Side-chain replacements in an antibody against a Bacteroidales nucleotidyltransferase domain

The target is a polymerase beta nucleotidyltransferase domain-containing protein from Bacteroidales, possibly just one domain of it.

Target sequence: MYGLSDTVITDICSVFRSFPNIDKVLIFGSRAKGTYSEGSDIDLAAVGENITFNQLMDINIQIEDLGLLYKVDVVDYNKNVGTPIGEHIDRVGLLFYEKQ

The binder is an antibody Fv, starting from: VH: QVQLVESGAEVKKPGSSVKVSCKASGGTLDSAVISWVRQAPGRGLEWMGRFNPKFEIANYAQNFPGRVTITADKSTSTVYMELRSLTSDDTAVYYCARTELETGEQVWGQGTMVTVSS VL: AIRMTQSPSTLSASVGDRVTITCRASQTVNKYLAWYQQKPGKAPKLLIYDASKLQSGVPSRFSGSGSGTEFTLTISSLQPDDFATYYCQQTLGGEDFTFGQGTRLEIK

Predicted starting complex, target first:
Amino acid sequence: MYGLSDTVITDICSVFRSFPNIDKVLIFGSRAKGTYSEGSDIDLAAVGENITFNQLMDINIQIEDLGLLYKVDVVDYNKNVGTPIGEHIDRVGLLFYEKQ
Amino acid sequence: QVQLVESGAEVKKPGSSVKVSCKASGGTLDSAVISWVRQAPGRGLEWMGRFNPKFEIANYAQNFPGRVTITADKSTSTVYMELRSLTSDDTAVYYCARTELETGEQVWGQGTMVTVSS
Amino acid sequence: AIRMTQSPSTLSASVGDRVTITCRASQTVNKYLAWYQQKPGKAPKLLIYDASKLQSGVPSRFSGSGSGTEFTLTISSLQPDDFATYYCQQTLGGEDFTFGQGTRLEIK
Repeated sequence: MYGLSDTVITDICSVFRSFPNIDKVLIFGSRAKGTYSEGSDIDLAAVGENITFNQLMDINIQIEDLGLLYKVDVVDYNKNVGTPIGEHIDRVGLLFYEKQ
Repeated sequence: QVQLVESGAEVKKPGSSVKVSCKASGGTLDSAVISWVRQAPGRGLEWMGRFNPKFEIANYAQNFPGRVTITADKSTSTVYMELRSLTSDDTAVYYCARTELETGEQVWGQGTMVTVSS
Repeated sequence: AIRMTQSPSTLSASVGDRVTITCRASQTVNKYLAWYQQKPGKAPKLLIYDASKLQSGVPSRFSGSGSGTEFTLTISSLQPDDFATYYCQQTLGGEDFTFGQGTRLEIK
């Protein structure tokens, strides 16, 4: 899915599961559009209440600690609504993770 | 050729709630974003919130702390805005607007007058 | 919330005039600014987005400029259909999408 193995998806989702204020994560960029190559970045937008800069840093650190062969970029969806990035996410984005 | 039709005018007492509907015809909700904007008589425009039906994500103006809920029923292509704990300051025309994600095309409802009086 | 202030509050002009309306933000909104036109009893109409991009179907006599905290809407040659109230709106993410208080453009 998105050109990624189930193991990669599961490992990334496990990071987001440890942050109860994150309700959803959207995938965007080339992997959402289906225009990716093997080494394409994983572009993610976290949706949640009061996501702090420190949380985004912590999320990035935990994802880096997974040792994946991909660069994963995580942005705050709510901080980007109405901007070109937010409009791109709204247009091409797909649900990657949803809190149960 | 998408059109937005809002529910009819309402008269409400202070402390009550109002739920305004916005029905889209001629298009899907999932291809667009819905915004709510109000205007008190003789006053300017006030942004209330937006809703992305595809992901069911709402964003609300901070001037309405905990008072606004935006929801949708995709089976009827209808978006709802509920405003709670009404005061006379909430007397306004309430507009919905639809922005098509691919084209940026924007369509507005006709507005719903809500009058709050005792 | 980011405060948006328009000037002037009211503007009187004649058909054929060039008019300019100013919008100032209390903090930077980069280029994420829209302009709307509203006539009495009607819903607003989007004219300009991203400070300077003309919405489809809007006459080319309308133009927008600016970035950061100061923005202008210009009508190069005023037409009878242009007498209305104009609003700016900041659309920077992470905040409310606040409107200016409006500028009423009247016939002289």

The site on the target spans a helical and loop region from Tyr77 to Arg91, the loop residue Gly93, and strand residues including Leu26, Val47 and Leu94. Antibody residues are marked VH or VL and numbered sequentially along each chain; unmarked residues belong to the target.

All structures and binding outcomes here come from computation, not measurement. Each design is made from, and compared with, the best so far, called the template.

Design 1. What do VH Arg50Asn and VL Tyr32Phe do together? In CDR-H2, the arginine hydrogen-bonds to Tyr77, packs against Val81 and forms a salt bridge with Asp90. The CDR-L1 tyrosine rests on Thr83 and Pro84. Result: The pair is predicted to be very harmful, and no reliable pose emerges. Losing the arginine's reach and charge is a plausible cause, though neither replacement is tested alone.

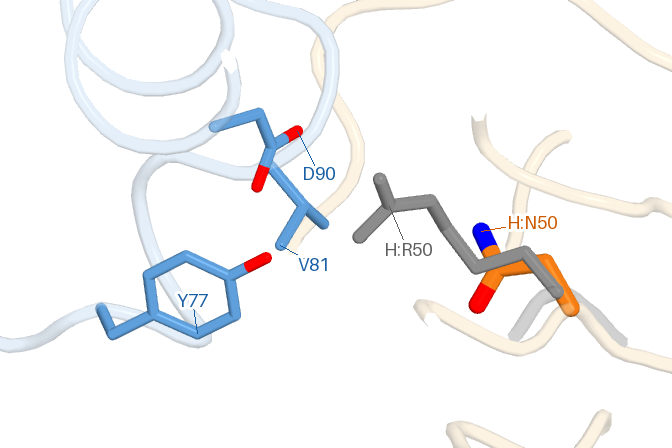
VH Arg50Asn laid onto the template's pose near Tyr77, Val81 and Asp90, with the old side chain gray, the new one orange and target residues blue. The close-ups each come from a single predicted structure, whose polar contacts are dashed; only those that persist from model to model count as bonds in the text.

Design 2. How does VH Asn59Asp fare? This CDR-H2 asparagine hydrogen-bonds to Asn78. Result: The design is expected to be a much weaker binder. Aspartate only grazes Asn78 and Val81. Although similar in size, it is charged and lacks the amide's hydrogen-bond donor, which may explain the loss.

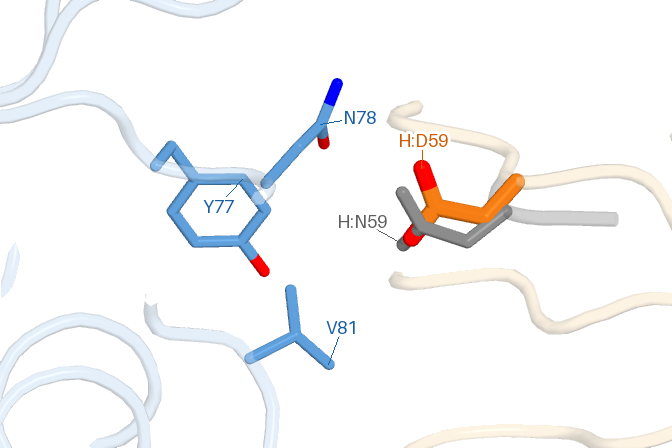
VH Asn59Asp with Tyr77, Asn78 and Val81.

Design 3. What follows from VH Ile57Leu? The isoleucine, also in CDR-H2, lies against Val47 and Tyr77. Result: The replacement is computed to be unfavorable. Leucine keeps those contacts and reaches Lys24, but the backbone hydrogen bond from VL Gly93 to target Val81 disappears. Different branching may seat the antibody differently.

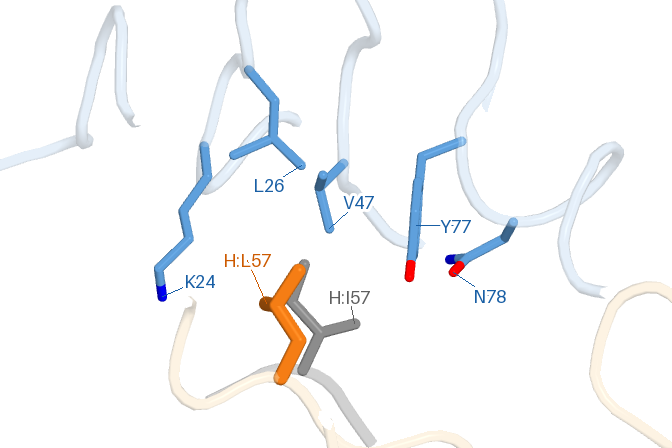
VH Ile57Leu with Lys24, Leu26, Val47, Tyr77 and Asn78.

Design 4. What about VH Ile57Val with VH Leu101Met? Ile57 contacts target Val47 and Tyr77, while the CDR-H3 leucine packs against Asp90 and Arg91. Result: Together they are predicted to diminish binding sharply. Valine retains isoleucine's partners, and methionine keeps Asp90 but loses Arg91. Looser packing at either position could be responsible.

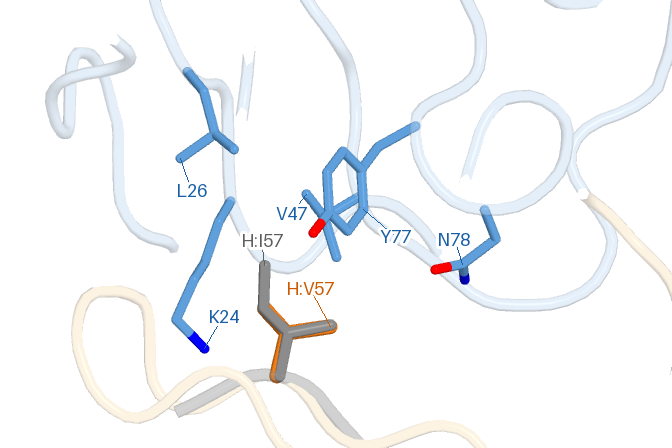
VH Ile57Val with Lys24, Leu26, Val47, Tyr77 and Asn78.

Design 5. What happens with VH Arg50Ser and VL Leu92Phe? The arginine engages Tyr77, Val81 and Asp90; the CDR-L3 leucine just brushes Val81. Result: This combination is expected to hurt badly, and the model cannot place the antibody with confidence. As in design 1, a short neutral residue replaces the arginine, suggesting its salt bridge matters, although the phenylalanine may share the blame.

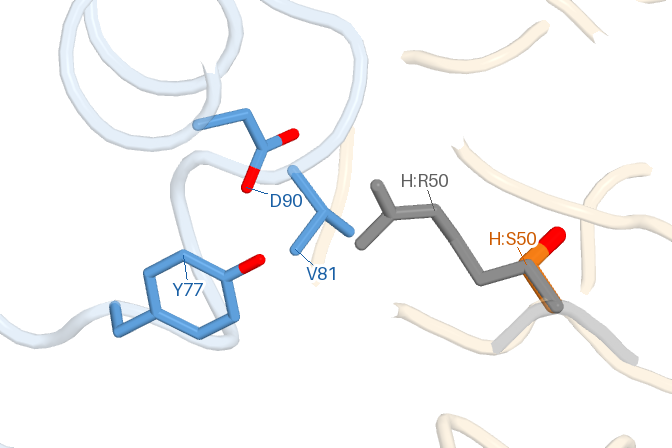
VH Arg50Ser laid onto the template's pose near Tyr77, Val81 and Asp90.

Design 6. How do VH Phe55His and VH Leu101Phe compare with the template? The CDR-H2 phenylalanine covers Leu26, Gly93 and Leu94, and the leucine meets Asp90 and Arg91. Result: The pair is computed to be highly unfavorable, with no trustworthy pose. Histidine may be too polar for the leucine patch, or phenylalanine too bulky against the helix.

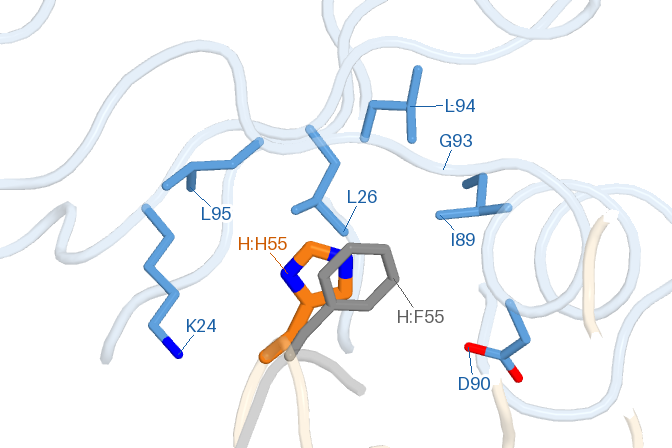
VH Phe55His with target residues including Leu26, Gly93 and Leu94.

Design 7. What does VL Leu92Gln do by itself? The leucine makes only glancing contact with Val81. Result: It is predicted to be helpful, and this design becomes the template. Glutamine is just as peripheral. Elsewhere, VH Lys54 gains a hydrogen bond to the Asp90 backbone, while VL Gly93 loses its bond to Val81. The local contacts do not explain the gain.

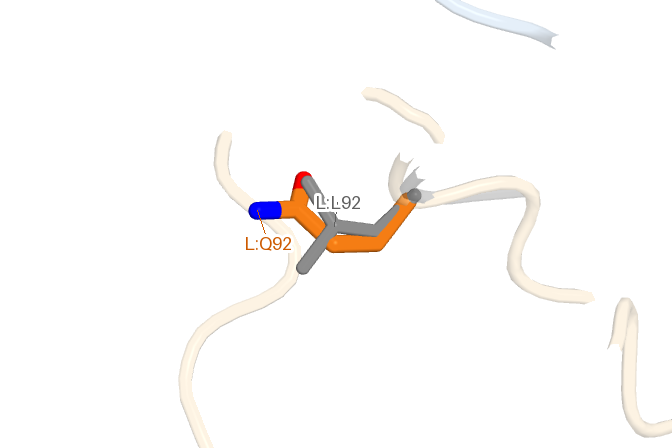
VL Leu92Gln, with no target residue close enough to draw.

Design 8. What is the effect of VL Thr91Lys? This CDR-L3 threonine hydrogen-bonds to the backbone of Gly82. Result: Lysine is predicted to boost binding and is carried forward. It gives up that bond and only skims Val81, Gly82 and Thr83. Its positive charge may suit the nearby acidic Glu87, though these light contacts do not establish the reason.

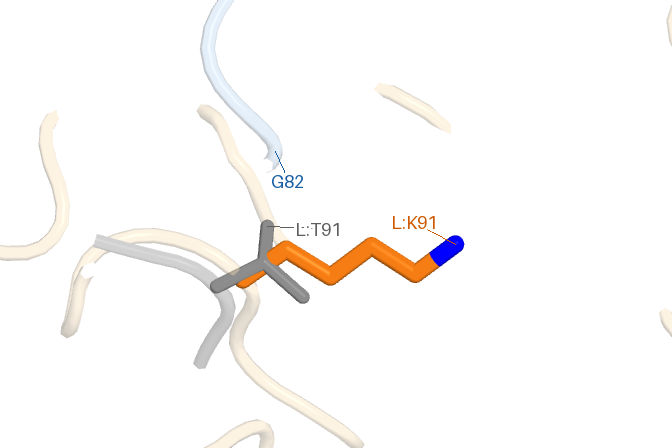
VL Thr91Lys with Gly82.

Design 9. How do VH Val33Thr and VL Tyr32Asn work out? The CDR-H1 valine lies at the edge of Asp90, and the tyrosine packs against Thr83 and Pro84. Result: The design is expected to be a stronger binder, so both replacements join the template. Threonine remains marginal to Asp90, and asparagine touches Thr83 but not Pro84. The ring is apparently dispensable, but neither replacement can be credited individually.

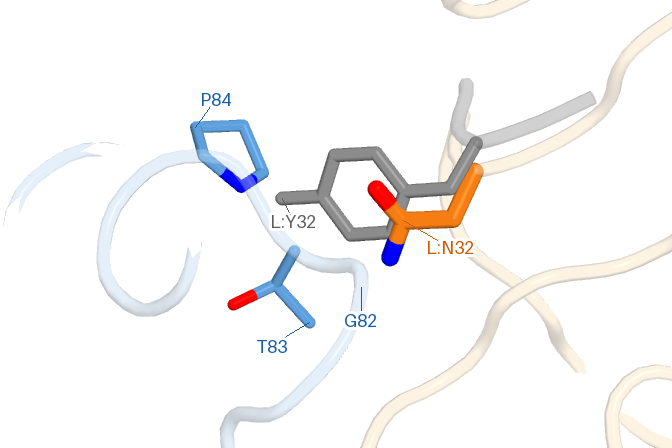
VL Tyr32Asn with Gly82, Thr83 and Pro84.

Design 10. What comes of VH Asn52Val? This CDR-H2 asparagine hydrogen-bonds to Asp90. Result: The replacement is predicted to be harmless but no real advance, so the template stays. Valine lightly touches Tyr77 and Asp90. VH Phe55 gains contact with Asp90, while VH Lys54 loses its bond to the target's Gly93 backbone. Added packing may offset the lost hydrogen bonds.

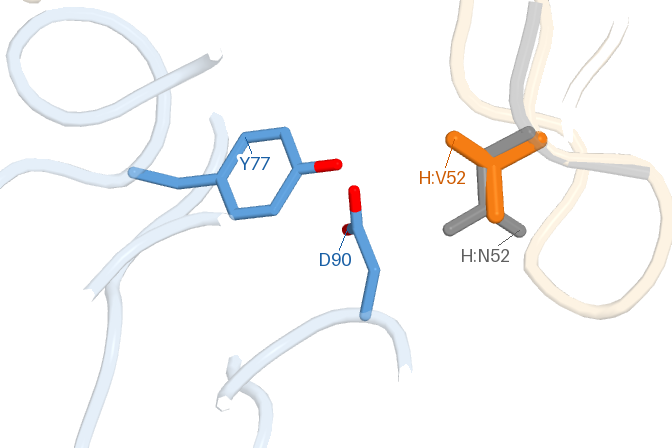
VH Asn52Val with Tyr77 and Asp90.

Design 11. What changes with VL Glu95Asp? The CDR-L3 glutamate has no persistent contact with the target. Result: Computed binding is essentially unchanged, and glutamate stays. Aspartate also remains clear of the target and carries the same charge, which probably explains the indifference.

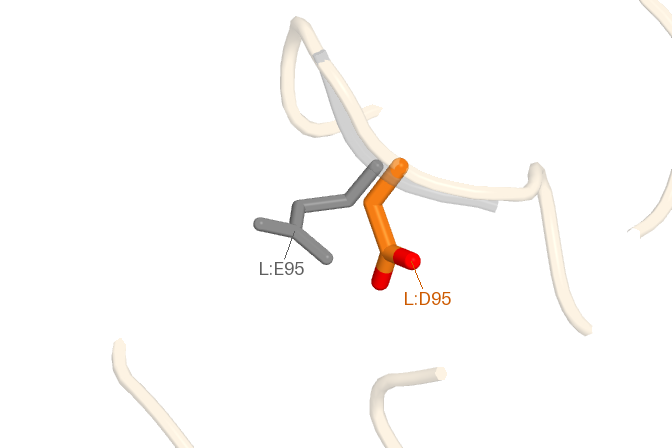
VL Glu95Asp, with no target residue close enough to draw.

Design 12. How does the interface respond to VH Asn59Leu? The asparagine supplies a hydrogen bond to Asn78. Result: Leucine is expected to hurt. It packs against Asn78 and Val81, but its side chain cannot hydrogen-bond. Other template contacts vanish too: VH Lys54 with the Asp90 backbone, VL Phe97 with Gly82, and a salt bridge between VL Lys91 and Glu87. The new packing seems a poor trade.

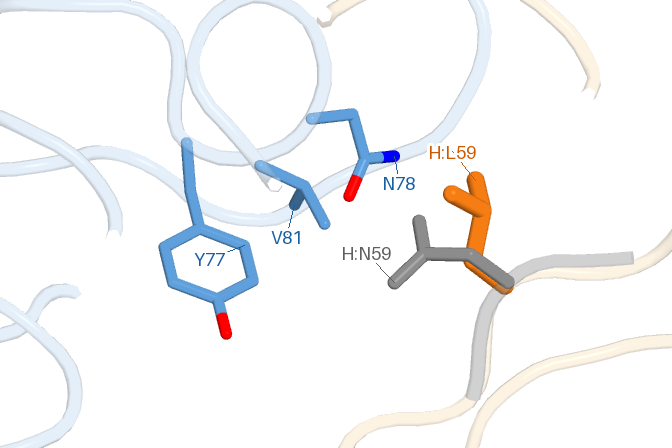
VH Asn59Leu with Tyr77, Asn78 and Val81.

Design 13. What do VH Thr33Leu and VH Phe55Tyr bring? The threonine grazes Asp90, and the phenylalanine lies over Leu26, Gly93 and Leu94. Result: A much weaker binder is expected. Leucine now presses on Asp90, and tyrosine keeps the ring's contacts while hydrogen-bonding to the Gly93 and Leu94 backbone. However, VH Lys54 loses its Asp90 bond and VL Phe97 leaves Gly82. Either enlarged side chain might shift the fit.

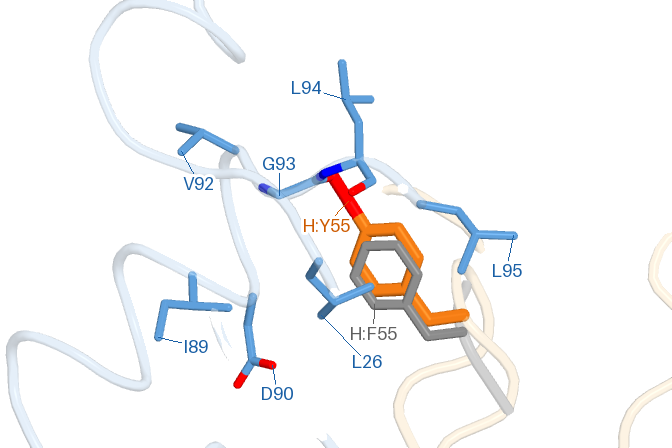
VH Phe55Tyr with target residues including Leu26, Gly93 and Leu94.

Design 14. What happens when VH Ile57Leu accompanies VH Asn59Tyr? The isoleucine sits on Val47 and Tyr77, and the asparagine bonds to Asn78. Result: The pair is predicted to be severely harmful. Leucine keeps isoleucine's partners; tyrosine bonds to Asn78 and packs against Tyr77, Asn78 and Val81. Yet VH Arg50 loses its hydrogen bond to Tyr77, and VL Gly94 its backbone bond to Lys79. Crowding is plausible, and the leucine was already unfavorable alone.

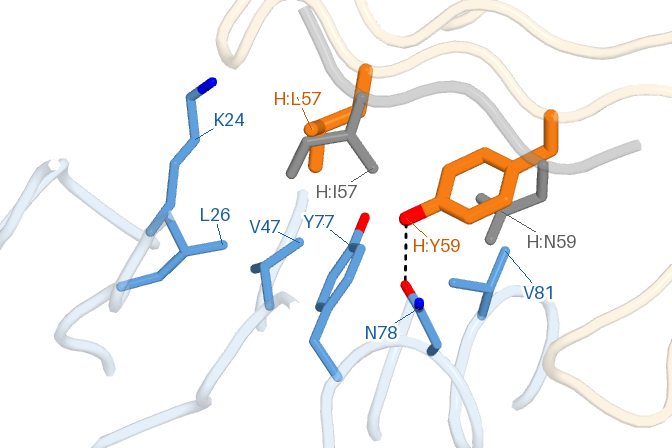
VH Asn59Tyr and VH Ile57Leu with target residues including Val47, Tyr77, Asn78 and Val81.

Design 15. What about VH Asn52Lys with VH Glu102Asp? The asparagine bonds to Asp90, and the CDR-H3 glutamate rests against Arg91. Result: These are computed to be unfavorable together. Lysine touches Asp90 without forming a salt bridge, aspartate scarcely reaches Arg91, and VH Lys54 loses its Asp90 bond. The charges look complementary, but one or both lengths may be unsuitable.

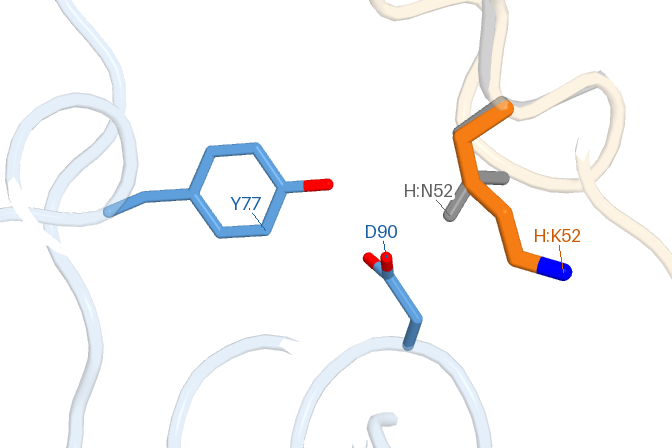
VH Asn52Lys with Tyr77 and Asp90.

Design 16. How do VH Glu102Lys and VL Phe97Val fare? The glutamate contacts Arg91, while the CDR-L3 phenylalanine packs against Val81 and Gly82. Result: Predicted binding diminishes greatly. Lysine hardly meets Arg91, valine has no lasting target contact, and VH Lys54 again loses its Asp90 bond. Charge repulsion, the missing ring or both could account for this.

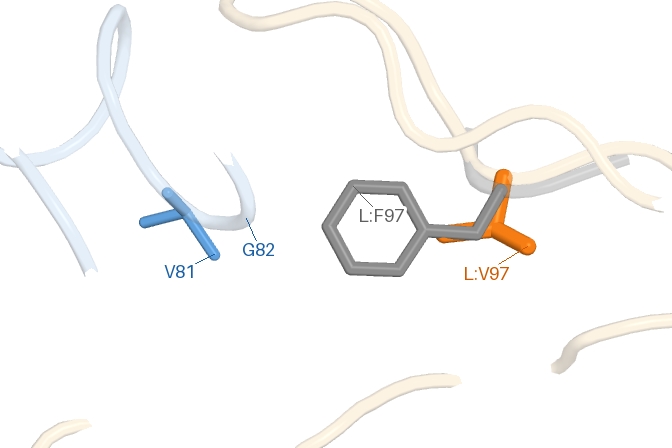
VL Phe97Val with Val81 and Gly82.

Design 17. What does VH Phe55Thr do? The ring spans Leu26, Gly93 and Leu94. Result: The replacement is predicted to be harmful. Threonine keeps only the Leu26 packing. Its backbone and that of VH Glu56 bond to Lys24, and VH Ile57 reaches Leu26. VH Asn52 switches to the Asp90 backbone, while VH Lys54 loses its bonds to Asp90 and Gly93. The ring probably helps hold CDR-H2 in position.

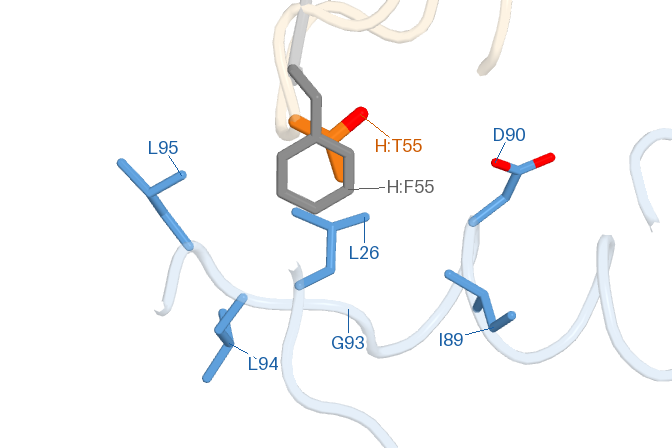
VH Phe55Thr with target residues including Leu26, Asp90, Gly93 and Leu94.

Design 18. What is the effect of VH Asn59Tyr alone? The asparagine's partner is Asn78. Result: It is computed to be strongly unfavorable, even without the leucine of design 14. Tyrosine preserves a hydrogen bond to Asn78 and packs against Tyr77, Asn78 and Val81, but the VH Lys54 bond to Asp90 and the VL Lys91 salt bridge to Glu87 are lost. Its bulk likely disturbs the wider fit.

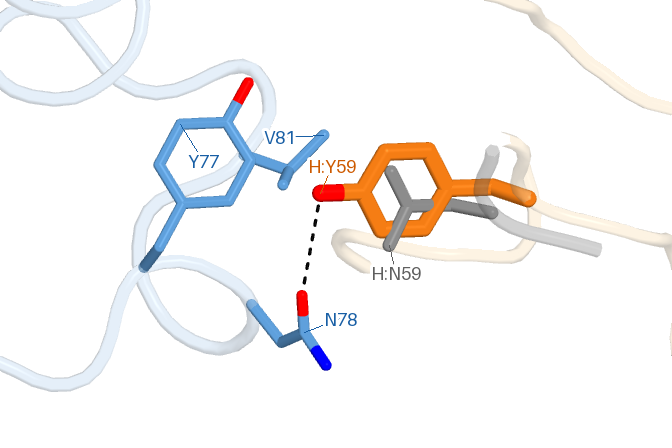
VH Asn59Tyr with Tyr77, Asn78 and Val81.

The best overall is design 9, carrying VH Val33Thr with VL Tyr32Asn, Thr91Lys and Leu92Gln. It has a confidently modelled interface and is expected to be a far stronger binder than the start.

Final sequence: VH: QVQLVESGAEVKKPGSSVKVSCKASGGTLDSATISWVRQAPGRGLEWMGRFNPKFEIANYAQNFPGRVTITADKSTSTVYMELRSLTSDDTAVYYCARTELETGEQVWGQGTMVTVSS VL: AIRMTQSPSTLSASVGDRVTITCRASQTVNKNLAWYQQKPGKAPKLLIYDASKLQSGVPSRFSGSGSGTEFTLTISSLQPDDFATYYCQQKQGGEDFTFGQGTRLEIK

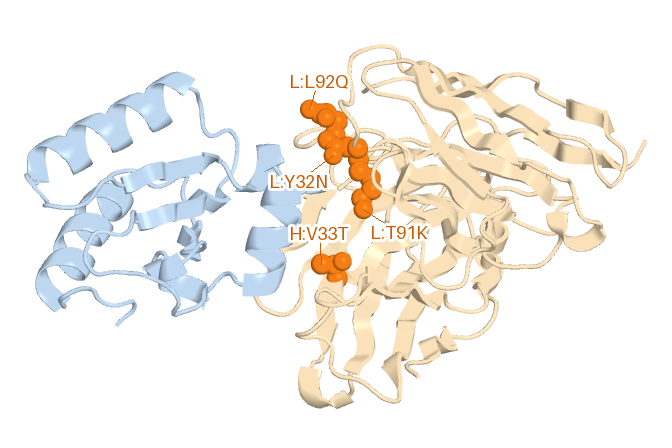
The final complex, with the target pale blue, the binder pale orange and side chains that differ from the start as orange spheres.

The predictions favor keeping CDR-H2 intact: a long, positive VH Arg50 reaching Tyr77 and Asp90, a nonpolar ring at VH 55 over Leu26 and Leu94, isoleucine at VH 57 against Val47 and Tyr77, and a small neutral amide at VH 59 facing Asn78. VH Lys54 bonds to the target backbone, while VH 52 accepts asparagine or valine. VH Leu101 and Glu102 beside Arg91, and VL Phe97 on Val81 and Gly82, also appear worth keeping, although their evidence, like that for VH Arg50, comes only from paired replacements.

The predicted gains come from polar residues around this core: lysine at VL 91 near Glu87, glutamine at VL 92, and VL Asn32 together with VH Thr33. The predictions argue against negative charge or added bulk at VH 59, against removing the VH 55 ring, and against gaining local contacts at the cost of hydrogen bonds and salt bridges elsewhere.